A glycine, the one residue without a side chain, leaves a flat spot on a helix of the transcription factor Pcc1 from unclassified Candidatus Micrarchaeota. That helix and another form most of the site considered here, a surface of alanines and branched hydrophobic residues interspersed with polar and charged ones. All the structures and binding outcomes that follow are computed, and none has been measured.

The target sequence is: MKKSKAKHEFINEHRDELRVRCKDDAQAKAVHAALCGNSYNTARVHAKVSKSGTAVVVSISGKDAGIVRASLNGYKRALKIIHAVEGAL

The starting design, a minibinder of 94 residues, is: MSIEELLKLFAKKALKALDEATEEVLKEKGVKGKKAEKIRKIMKSLKFAIGFDVKALRESPKNIKSEKEREEKAEKVLKALRKLFKEIVEDLAN

Folding the sequences together gives this model.
Amino acid sequence: MKKSKAKHEFINEHRDELRVRCKDDAQAKAVHAALCGNSYNTARVHAKVSKSGTAVVVSISGKDAGIVRASLNGYKRALKIIHAVEGAL
Amino acid sequence: MSIEELLKLFAKKALKALDEATEEVLKEKGVKGKKAEKIRKIMKSLKFAIGFDVKALRESPKNIKSEKEREEKAEKVLKALRKLFKEIVEDLAN
């Protein structure tokens, strides 16, 4: 029996994810915090940023593939910046 | 300069580089009006990522390096970031 499908489920849902494997726990914590600071949820797209060990996963779902892809691309851009800044130090 | 002062200066310069790269590419591509404003908005949201990253790195210095080495590394990374910001704006302008 499935749980309630209230406000976060979409008919004909589109999904995508971005997985980031980090070298250690400290890097994963930093990447997770930075990606959380760039996330937001709307009526049209839902994103969840989670950390499991040294992996950080961004899960995106939404009403249409275009908005899901746009959100994913935003996270990819943020990740490129995060990696470049980490190299400074 | 202290590590904390260097990080603040780095963040300030990285944010400035982002604005400069954005306007430079918009001018080069002739992007104006509503499209230019949308691109500026997207780039503005990336400023948050820079600020968040620098704050997180402040709490965990990895190595003790000479002041000169840290400044040289920071300069090289700022150059790479400027190139990255231009690439991002170019992709958005297409």
């Amino acid at each position: 029996m499935k749980k309630s499908k209230a406000k976060h489920e979409f008919i004909n849902e589109h999904r995508d994810e971005l997985r980031v494997r980090c070298k250690d726990d400290a890097q994963a914590k930093a990447v997770h915090a930075a990606l959380c600071g760039n996330s937001y949820n709307t009526a049209r797209v839902h994103a969840k940023v989670s950390k499991s060990g040294t992996a950080v996963v961004v899960s995106i779902s939404g009403k249409d593939a275009g908005i899901v892809r746009a959100s994913l691309n935003g996270y990819k851009r943020a990740l490129k910046i995060i990696h470049a800044v980490e190299g400074a130090l | 300069m202290s590590i904390e002062e260097l990080l603040k200066l780095f963040a300030k310069k990285a944010l400035k580089a982002l604005d400069e790269a954005t306007e430079e590419v918009l001018k080069e591509k002739g992007v104006k009006g509503k499209k230019a404003e949308k691109i500026r908005k997207i780039m503005k949201s990336l400023k948050f990522a820079i600020g968040f990253d620098v704050k997180a790195l402040r709490e965990s210095p990895k190595n003790i390096k000479s002041e000169k080495e840290r400044e040289e590394k920071a300069e090289k990374v700022l150059k790479a970031l400027r190139k990255l910001f231009k690439e991002i704006v170019e992709d958005l302008a297409n």

The binder meets Pcc1 with its second and third helices. On helix 2, Phe48 and Phe52 lie near the target's Gly37, while Leu46, Asp53 and Leu57 follow the target from Arg77 to Leu89. Helix 3 sets Val77, Leu81, Leu84, Phe85 and Ile88 along that same stretch. Each mutant is made from, and compared with, the best design so far, called the incumbent.

The mutant carrying L7W and L84N is predicted to bind about as well as the starting design, which remains the incumbent. Binder Leu7, on helix 1, has no lasting contact with Pcc1, and tryptophan only grazes target Leu89. On helix 3, Leu84 rests against target Lys80 and Ile81, whereas asparagine hydrogen-bonds to Lys80 and touches Ala84. Binder Glu87 also gains a salt bridge to that lysine, so polar interactions may offset the lost hydrophobic packing.

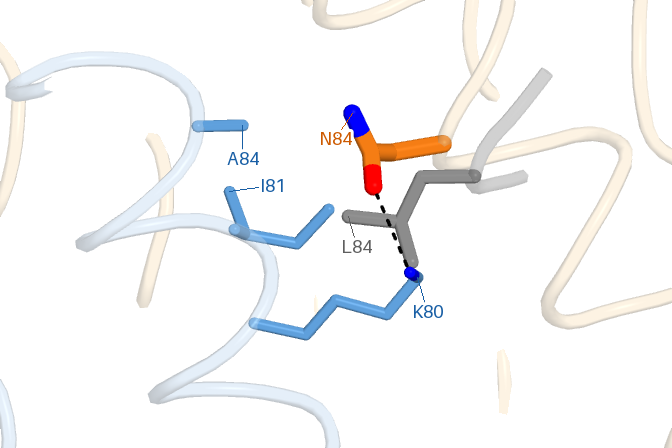
L84N is shown beside target Lys80, Ile81 and Ala84, with the old side chain gray, the new one orange and the target residues blue. The close-ups each come from a single predicted structure, whose polar contacts are dashed; a bond that most other predictions lack is treated as absent in the text.

With K55W, predicted affinity rises sharply, and this mutant becomes the incumbent. Lys55, on binder helix 2, makes no consistent contact, but tryptophan lies across target Ala26, Gln27 and Ala30. Alanines leave a low, nonpolar surface that a broad indole ring can cover, which probably accounts for the gain. Binder Phe52 also changes partners, leaving target Ala34 and reaching Gln27, Val31 and Val85.

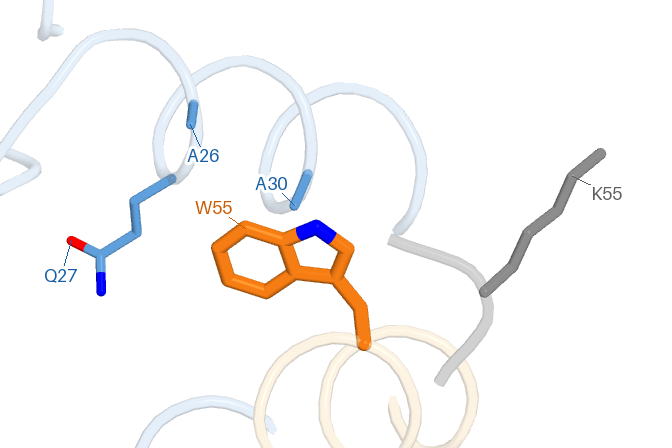
K55W is shown with target Ala26, Gln27 and Ala30, the old binder overlaid on the new pose.

Together, F48V and F52Y on helix 2 are predicted to be neutral, and neither is kept. Valine covers target Ala34 and Gly37, as Phe48 does in the incumbent, suggesting that this patch does not need a large ring. Tyrosine preserves the packing of Phe52 against target Gln27, Ala30, Val31, Ile82 and Val85 and adds a hydrogen bond to Gln27. Meanwhile, binder Asp53 loses touch with target Ile81.

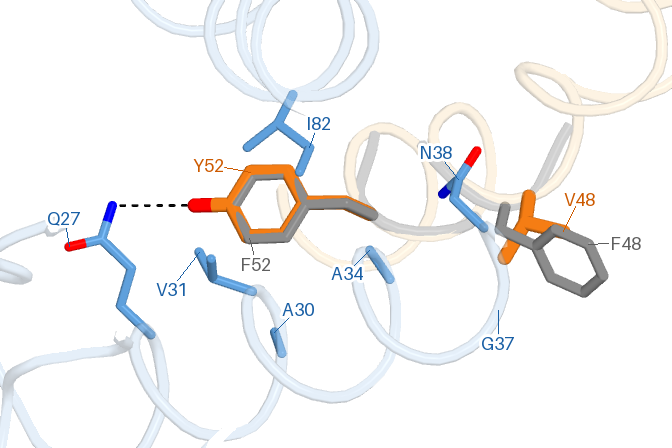
F52Y and F48V appear among target Gln27, Ala30, Val31, Ala34, Gly37, Asn38 and Ile82.

F85I is predicted to diminish binding and is set aside. Phe85 reaches from binder helix 3 to target Ile81, which the shorter isoleucine hardly meets. Binder Leu46 also loses target Ile81, and binder Phe52 loses target Val85. New contacts with target Ile82 and Ala84 apparently do not compensate, so reach seems to matter here as well as hydrophobicity.

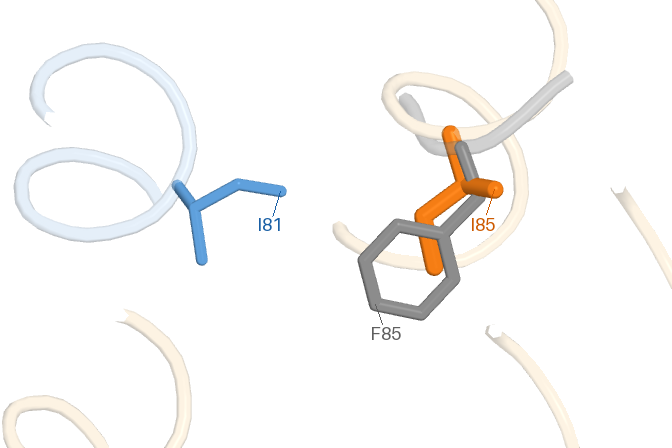
F85I is drawn next to target Ile81.

The mutant combining A56P and L81S is far less likely to bind, by the model, so the incumbent stands. Before the change, Ala56 on binder helix 2 touches target Val85, and Leu81 on helix 3 touches target Ile81. Afterward, the binder cannot be placed reliably. Proline can disrupt a helix and serine removes hydrophobic surface, so either mutation could be responsible.

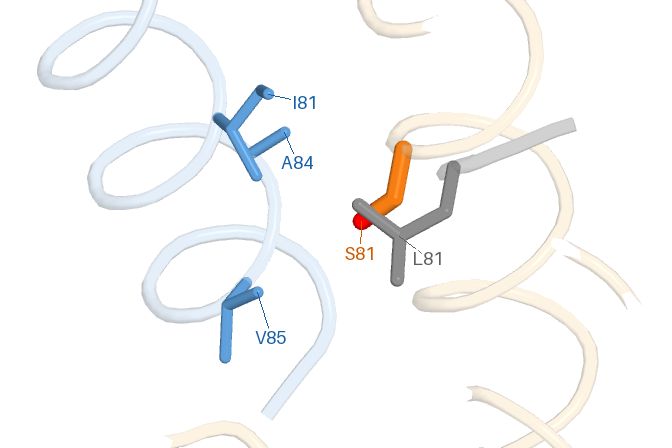
L81S is shown with target Ile81, Ala84 and Val85.

F48P leaves predicted affinity essentially unchanged, and the incumbent is retained. Binder Phe48 covers target Ala34 and Gly37, while proline keeps only the glycine contact. As with valine, a compact side chain seems sufficient opposite this flat part of Pcc1.

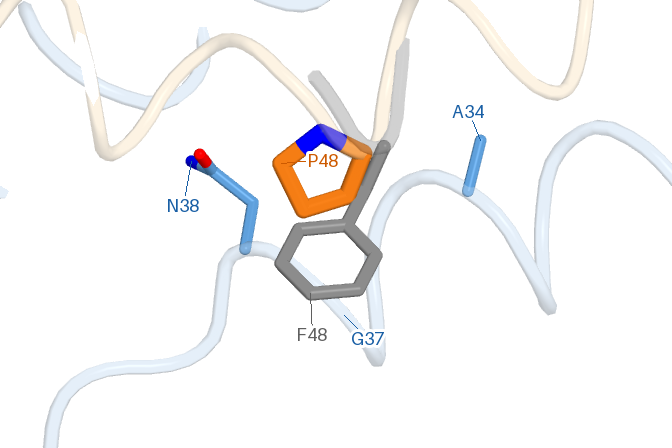
F48P is drawn opposite target Ala34, Gly37 and Asn38.

Predicted affinity falls steeply with F52L, which is discarded. Binder Phe52 spans both target helices, touching Gln27, Ala30 and Val31 on one and Ile82 and Val85 on the other. Leucine merely brushes target Ala33, and packing on target Ile81 and Ala88 is reduced as well. Although hydrophobic, leucine probably lacks the length and flat face needed to bridge the helices.

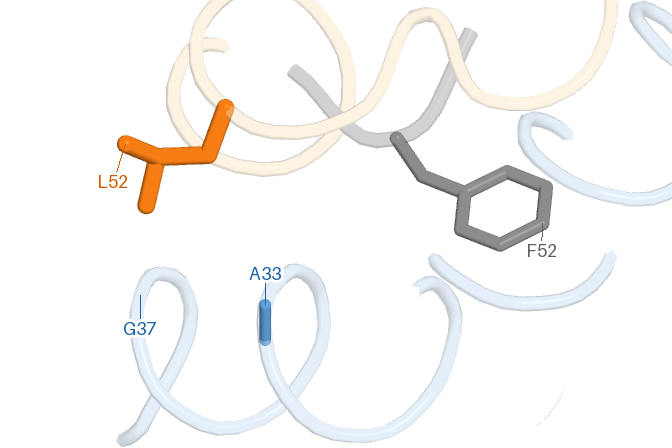
F52L appears with target Ala33 and Gly37, the old binder superimposed on the new pose.

D53W, one position along helix 2, is predicted to be strongly deleterious and is not kept. Asp53 lies against target Ile81 and Val85, and tryptophan retains only the valine. Its neighbors are affected too: binder Phe52 loses target Gln27, and binder Ala56 loses target Val85. A likely reading is that the indole is too bulky for a place where the proteins approach closely.

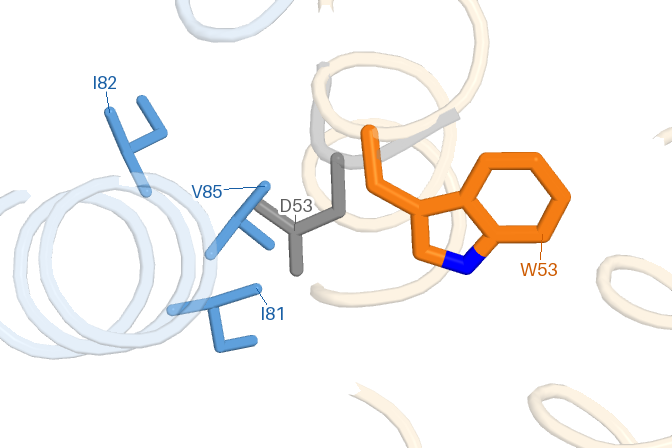
D53W is shown beside target Ile81, Ile82 and Val85.

With K76R and L92K, both on helix 3, the design is predicted to bind much worse, and the incumbent stays. Binder Lys76 rests on target Ala88, and binder Leu92 just reaches target Arg77. The mutant has no dependable bound arrangement from which to read new contacts. Lys92 might repel the target arginine, but the contacts do not explain so large a loss or assign it to either mutation.

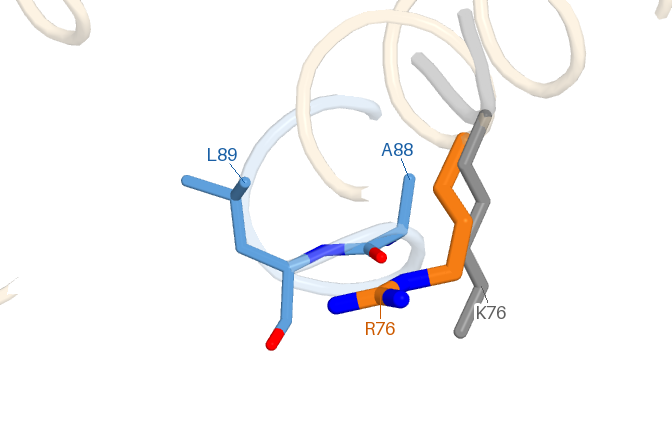
K76R is drawn near target Ala88 and Leu89, with the mutant overlaid on the earlier design's pose.

Pairing F52Y with D53A is predicted to boost binding, and both mutations pass into the new incumbent. Binder Tyr52 keeps the phenylalanine's packing, extends it to target Glu86, and hydrogen-bonds to both Gln27 and Glu86. Binder Ala53 gives up target Ile81 but holds Val85, removing a charge from beside a hydrophobic surface. Elsewhere, binder Ile42 gains target Arg77, and binder Lys73 bonds to the backbone of target Leu89. Since F52Y is neutral alongside F48V, alanine may help the ring settle, although neither mutation is tested alone.

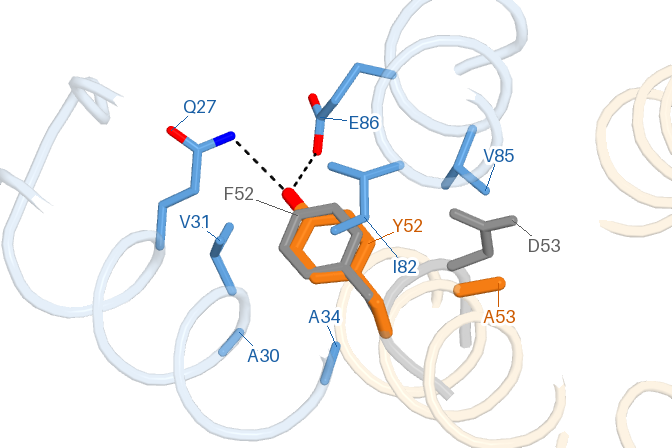
F52Y and D53A appear among target Gln27, Ala30, Val31, Ala34, Ile82, Val85 and Glu86.

S45D with Y52S makes the design far less likely to bind, by the model, and the pair is dropped. On binder helix 2, Ser45 hydrogen-bonds to target Asn38, whereas aspartate only skims target Tyr40. Serine at binder position 52 replaces the tyrosine's whole network with a contact to target Ala34. The binder shifts, bringing Leu7 and Phe10 of helix 1 onto the target. Losing the ring plausibly unseats it, though the new charge may contribute.

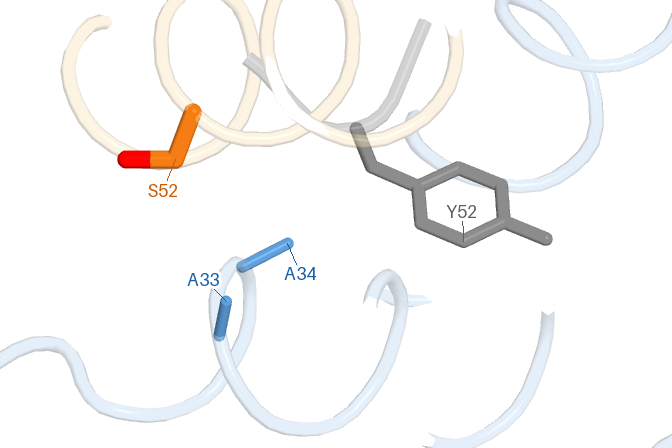
Y52S is shown with target Ala33 and Ala34, the old binder laid over the new pose.

L84T is predicted to be neutral, so leucine stays. Threonine preserves the contacts with target Lys80 and Ile81 and adds Ala84, while binder Glu87 forms a salt bridge to the lysine. The asparagine mutant behaves similarly, suggesting that this helix 3 position tolerates a smaller, polar side chain.

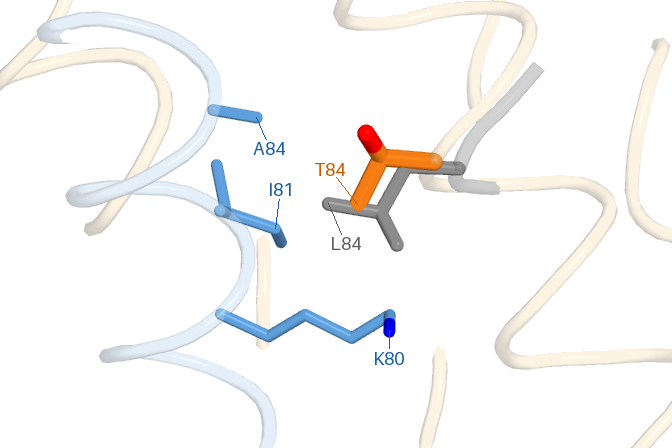
L84T is drawn against target Lys80, Ile81 and Ala84.

When Y52W is combined with F85M, predicted affinity falls a long way, and the incumbent is unchanged. Binder Trp52 still spans the target helices, but it trades Gln27 and Val31 for Ala34 and makes neither of the tyrosine's hydrogen bonds. Binder Met85 fails to maintain the phenylalanine's contact with target Ile81, and the bond from binder Ser45 to target Asn38 disappears. Both mutations remove interactions, so their shares of the loss cannot be separated.

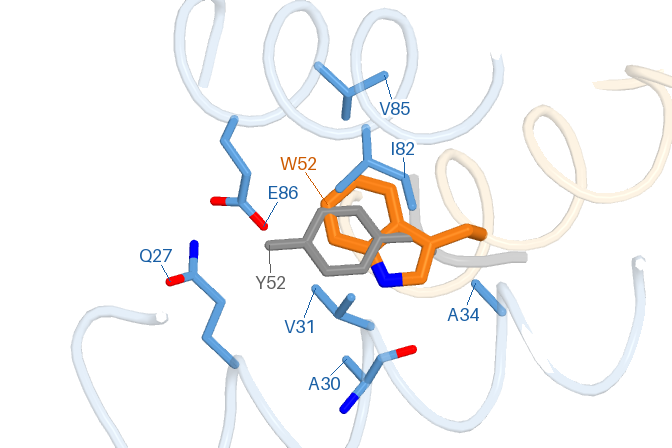
Y52W appears among target Gln27, Ala30, Val31, Ala34, Ile82, Val85 and Glu86.

The mutant with F48P and P61I, both on helix 2, is predicted to bind better and becomes the incumbent. Pro48 here covers target Ala34 and Gly37, just as phenylalanine does, and position 61 makes no stable target contact with either side chain. The gains lie elsewhere: binder Ser60 meets target Leu89, and binder Leu81 meets target Val85. Replacing Pro61 may let the nearby helix sit more regularly. The neutral result for F48P alone fits that idea, but it comes from a different incumbent and does not settle the credit.

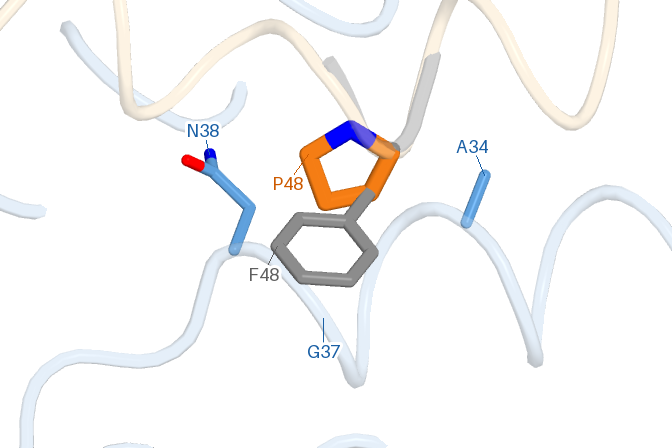
F48P is shown beside target Ala34, Gly37 and Asn38.

L81R and L84I on helix 3 are jointly predicted to diminish binding and are not carried forward. Arginine keeps the leucine's contact with target Val85, and isoleucine keeps target Lys80 and Ile81 while adding Ala84. The losses fall on binder helix 2, where Ser45, Pro48 and Ala49 part from target Asn38, Ala34 and Ala78, respectively. Accommodating a long, charged side chain in hydrophobic surroundings may disturb that helix, though the arginine is not tested separately.

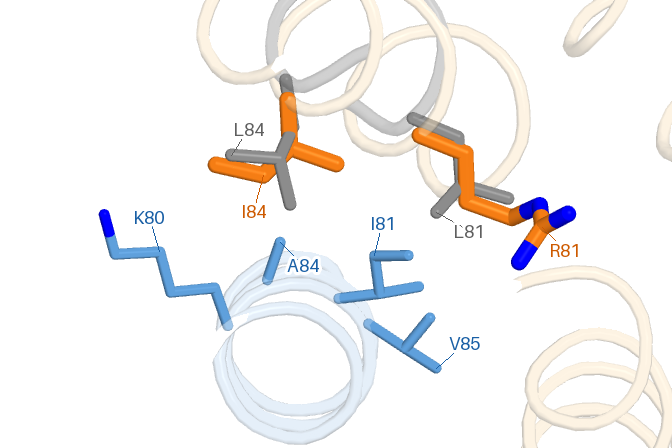
L84I and L81R are drawn with target Lys80, Ile81, Ala84 and Val85.

The combination of Y52T and W55Y is predicted to be highly deleterious and is rejected. Binder Thr52 hydrogen-bonds to the backbone of target Ala30 and touches Ala34, but no longer crosses to the other target helix as tyrosine does. Binder Tyr55 holds target Ala30 while losing the tryptophan's contacts with Ala26 and Gln27. Reduced coverage at both positions probably contributes.

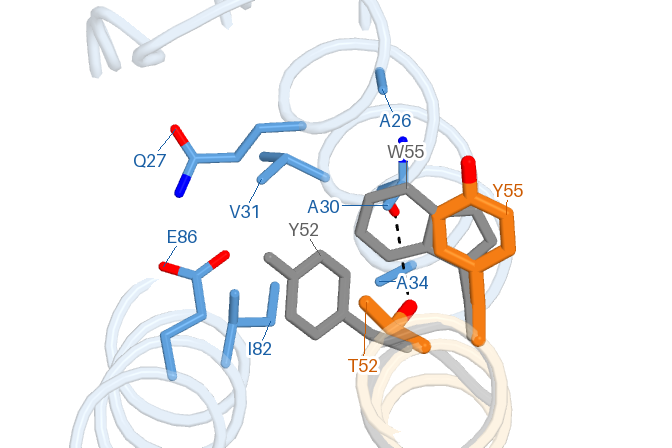
Y52T and W55Y appear with target Ala26, Gln27, Ala30, Val31, Ala34, Ile82 and Glu86.

With L92Q, predicted affinity holds roughly level, and the incumbent remains. Near the end of binder helix 3, leucine and glutamine alike make only glancing contact with target Arg77, so there seems little to lose. Binder Leu46 gives up target Ala78 at no evident cost.

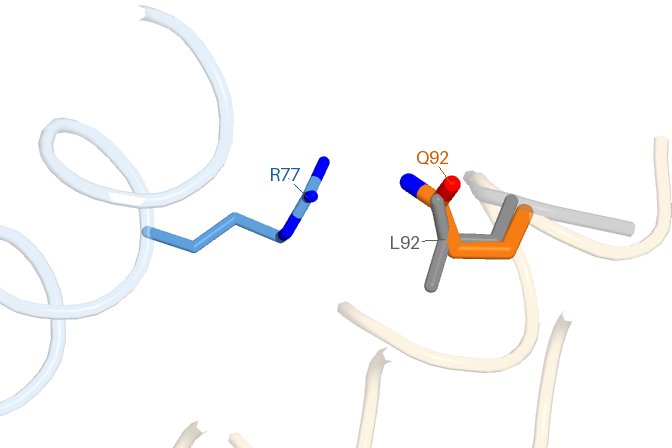
L92Q is drawn near target Arg77.

Y52T on its own is predicted to bind far worse, so tyrosine is kept. Threonine bonds to the backbone of target Ala30 and packs against Ala30, Ala34 and Ile82, but forfeits Gln27, Val31, Val85 and Glu86. Because binder Trp55 is intact, this mutant shows that replacing the tyrosine with threonine is enough for a large predicted loss. A backbone hydrogen bond apparently cannot substitute for the ring and its polar tip.

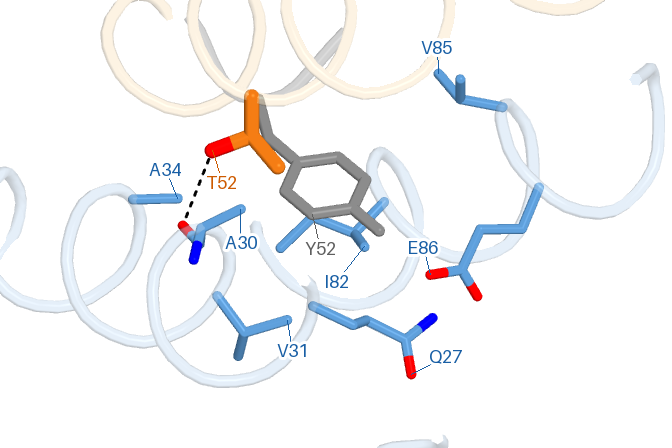
Y52T is shown among target Gln27, Ala30, Val31, Ala34, Ile82, Val85 and Glu86.

The best design overall carries F48P, F52Y, D53A, K55W and P61I. It is predicted to bind far better than the start, and its interface is modelled with confidence.

Its sequence is: MSIEELLKLFAKKALKALDEATEEVLKEKGVKGKKAEKIRKIMKSLKPAIGYAVWALRESIKNIKSEKEREEKAEKVLKALRKLFKEIVEDLAN

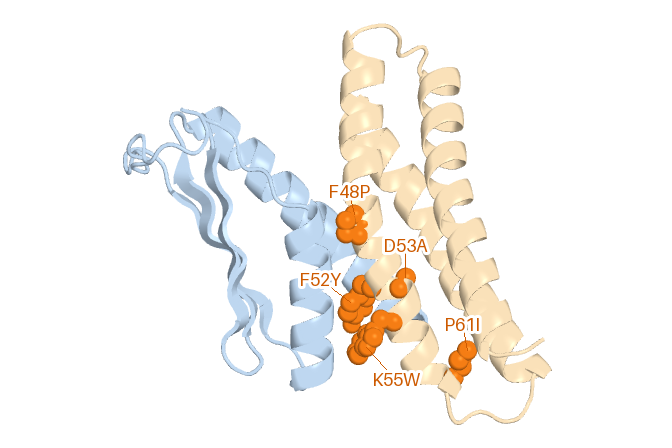
The whole final complex is shown with the target pale blue, the binder pale orange and the side chains that differ from the start as orange spheres.

Against this face of Pcc1, the predictions favor aromatic anchors on binder helix 2. Position 52 does best with a six-membered ring that bridges the target helices, either phenylalanine or tyrosine, the latter able to hydrogen-bond to target Gln27 and Glu86. Position 55 favors tryptophan spread over target Ala26, Gln27 and Ala30. Between them, a small alanine at 53 suits the tyrosine design. On binder helix 3, the predictions favor Phe85 reaching target Ile81 and, less certainly, leucine at 81.

Other binder positions allow more freedom: 48 accepts compact side chains opposite target Gly37, and 84 and 92 accept uncharged polar ones. The clearest things to avoid are leucine or threonine at 52, tryptophan at 53 and isoleucine at 85. Serine or tryptophan at 52, proline at 56, serine or arginine at 81 and the pairing of K76R with L92K also warrant caution, although their predicted penalties come only from double mutants.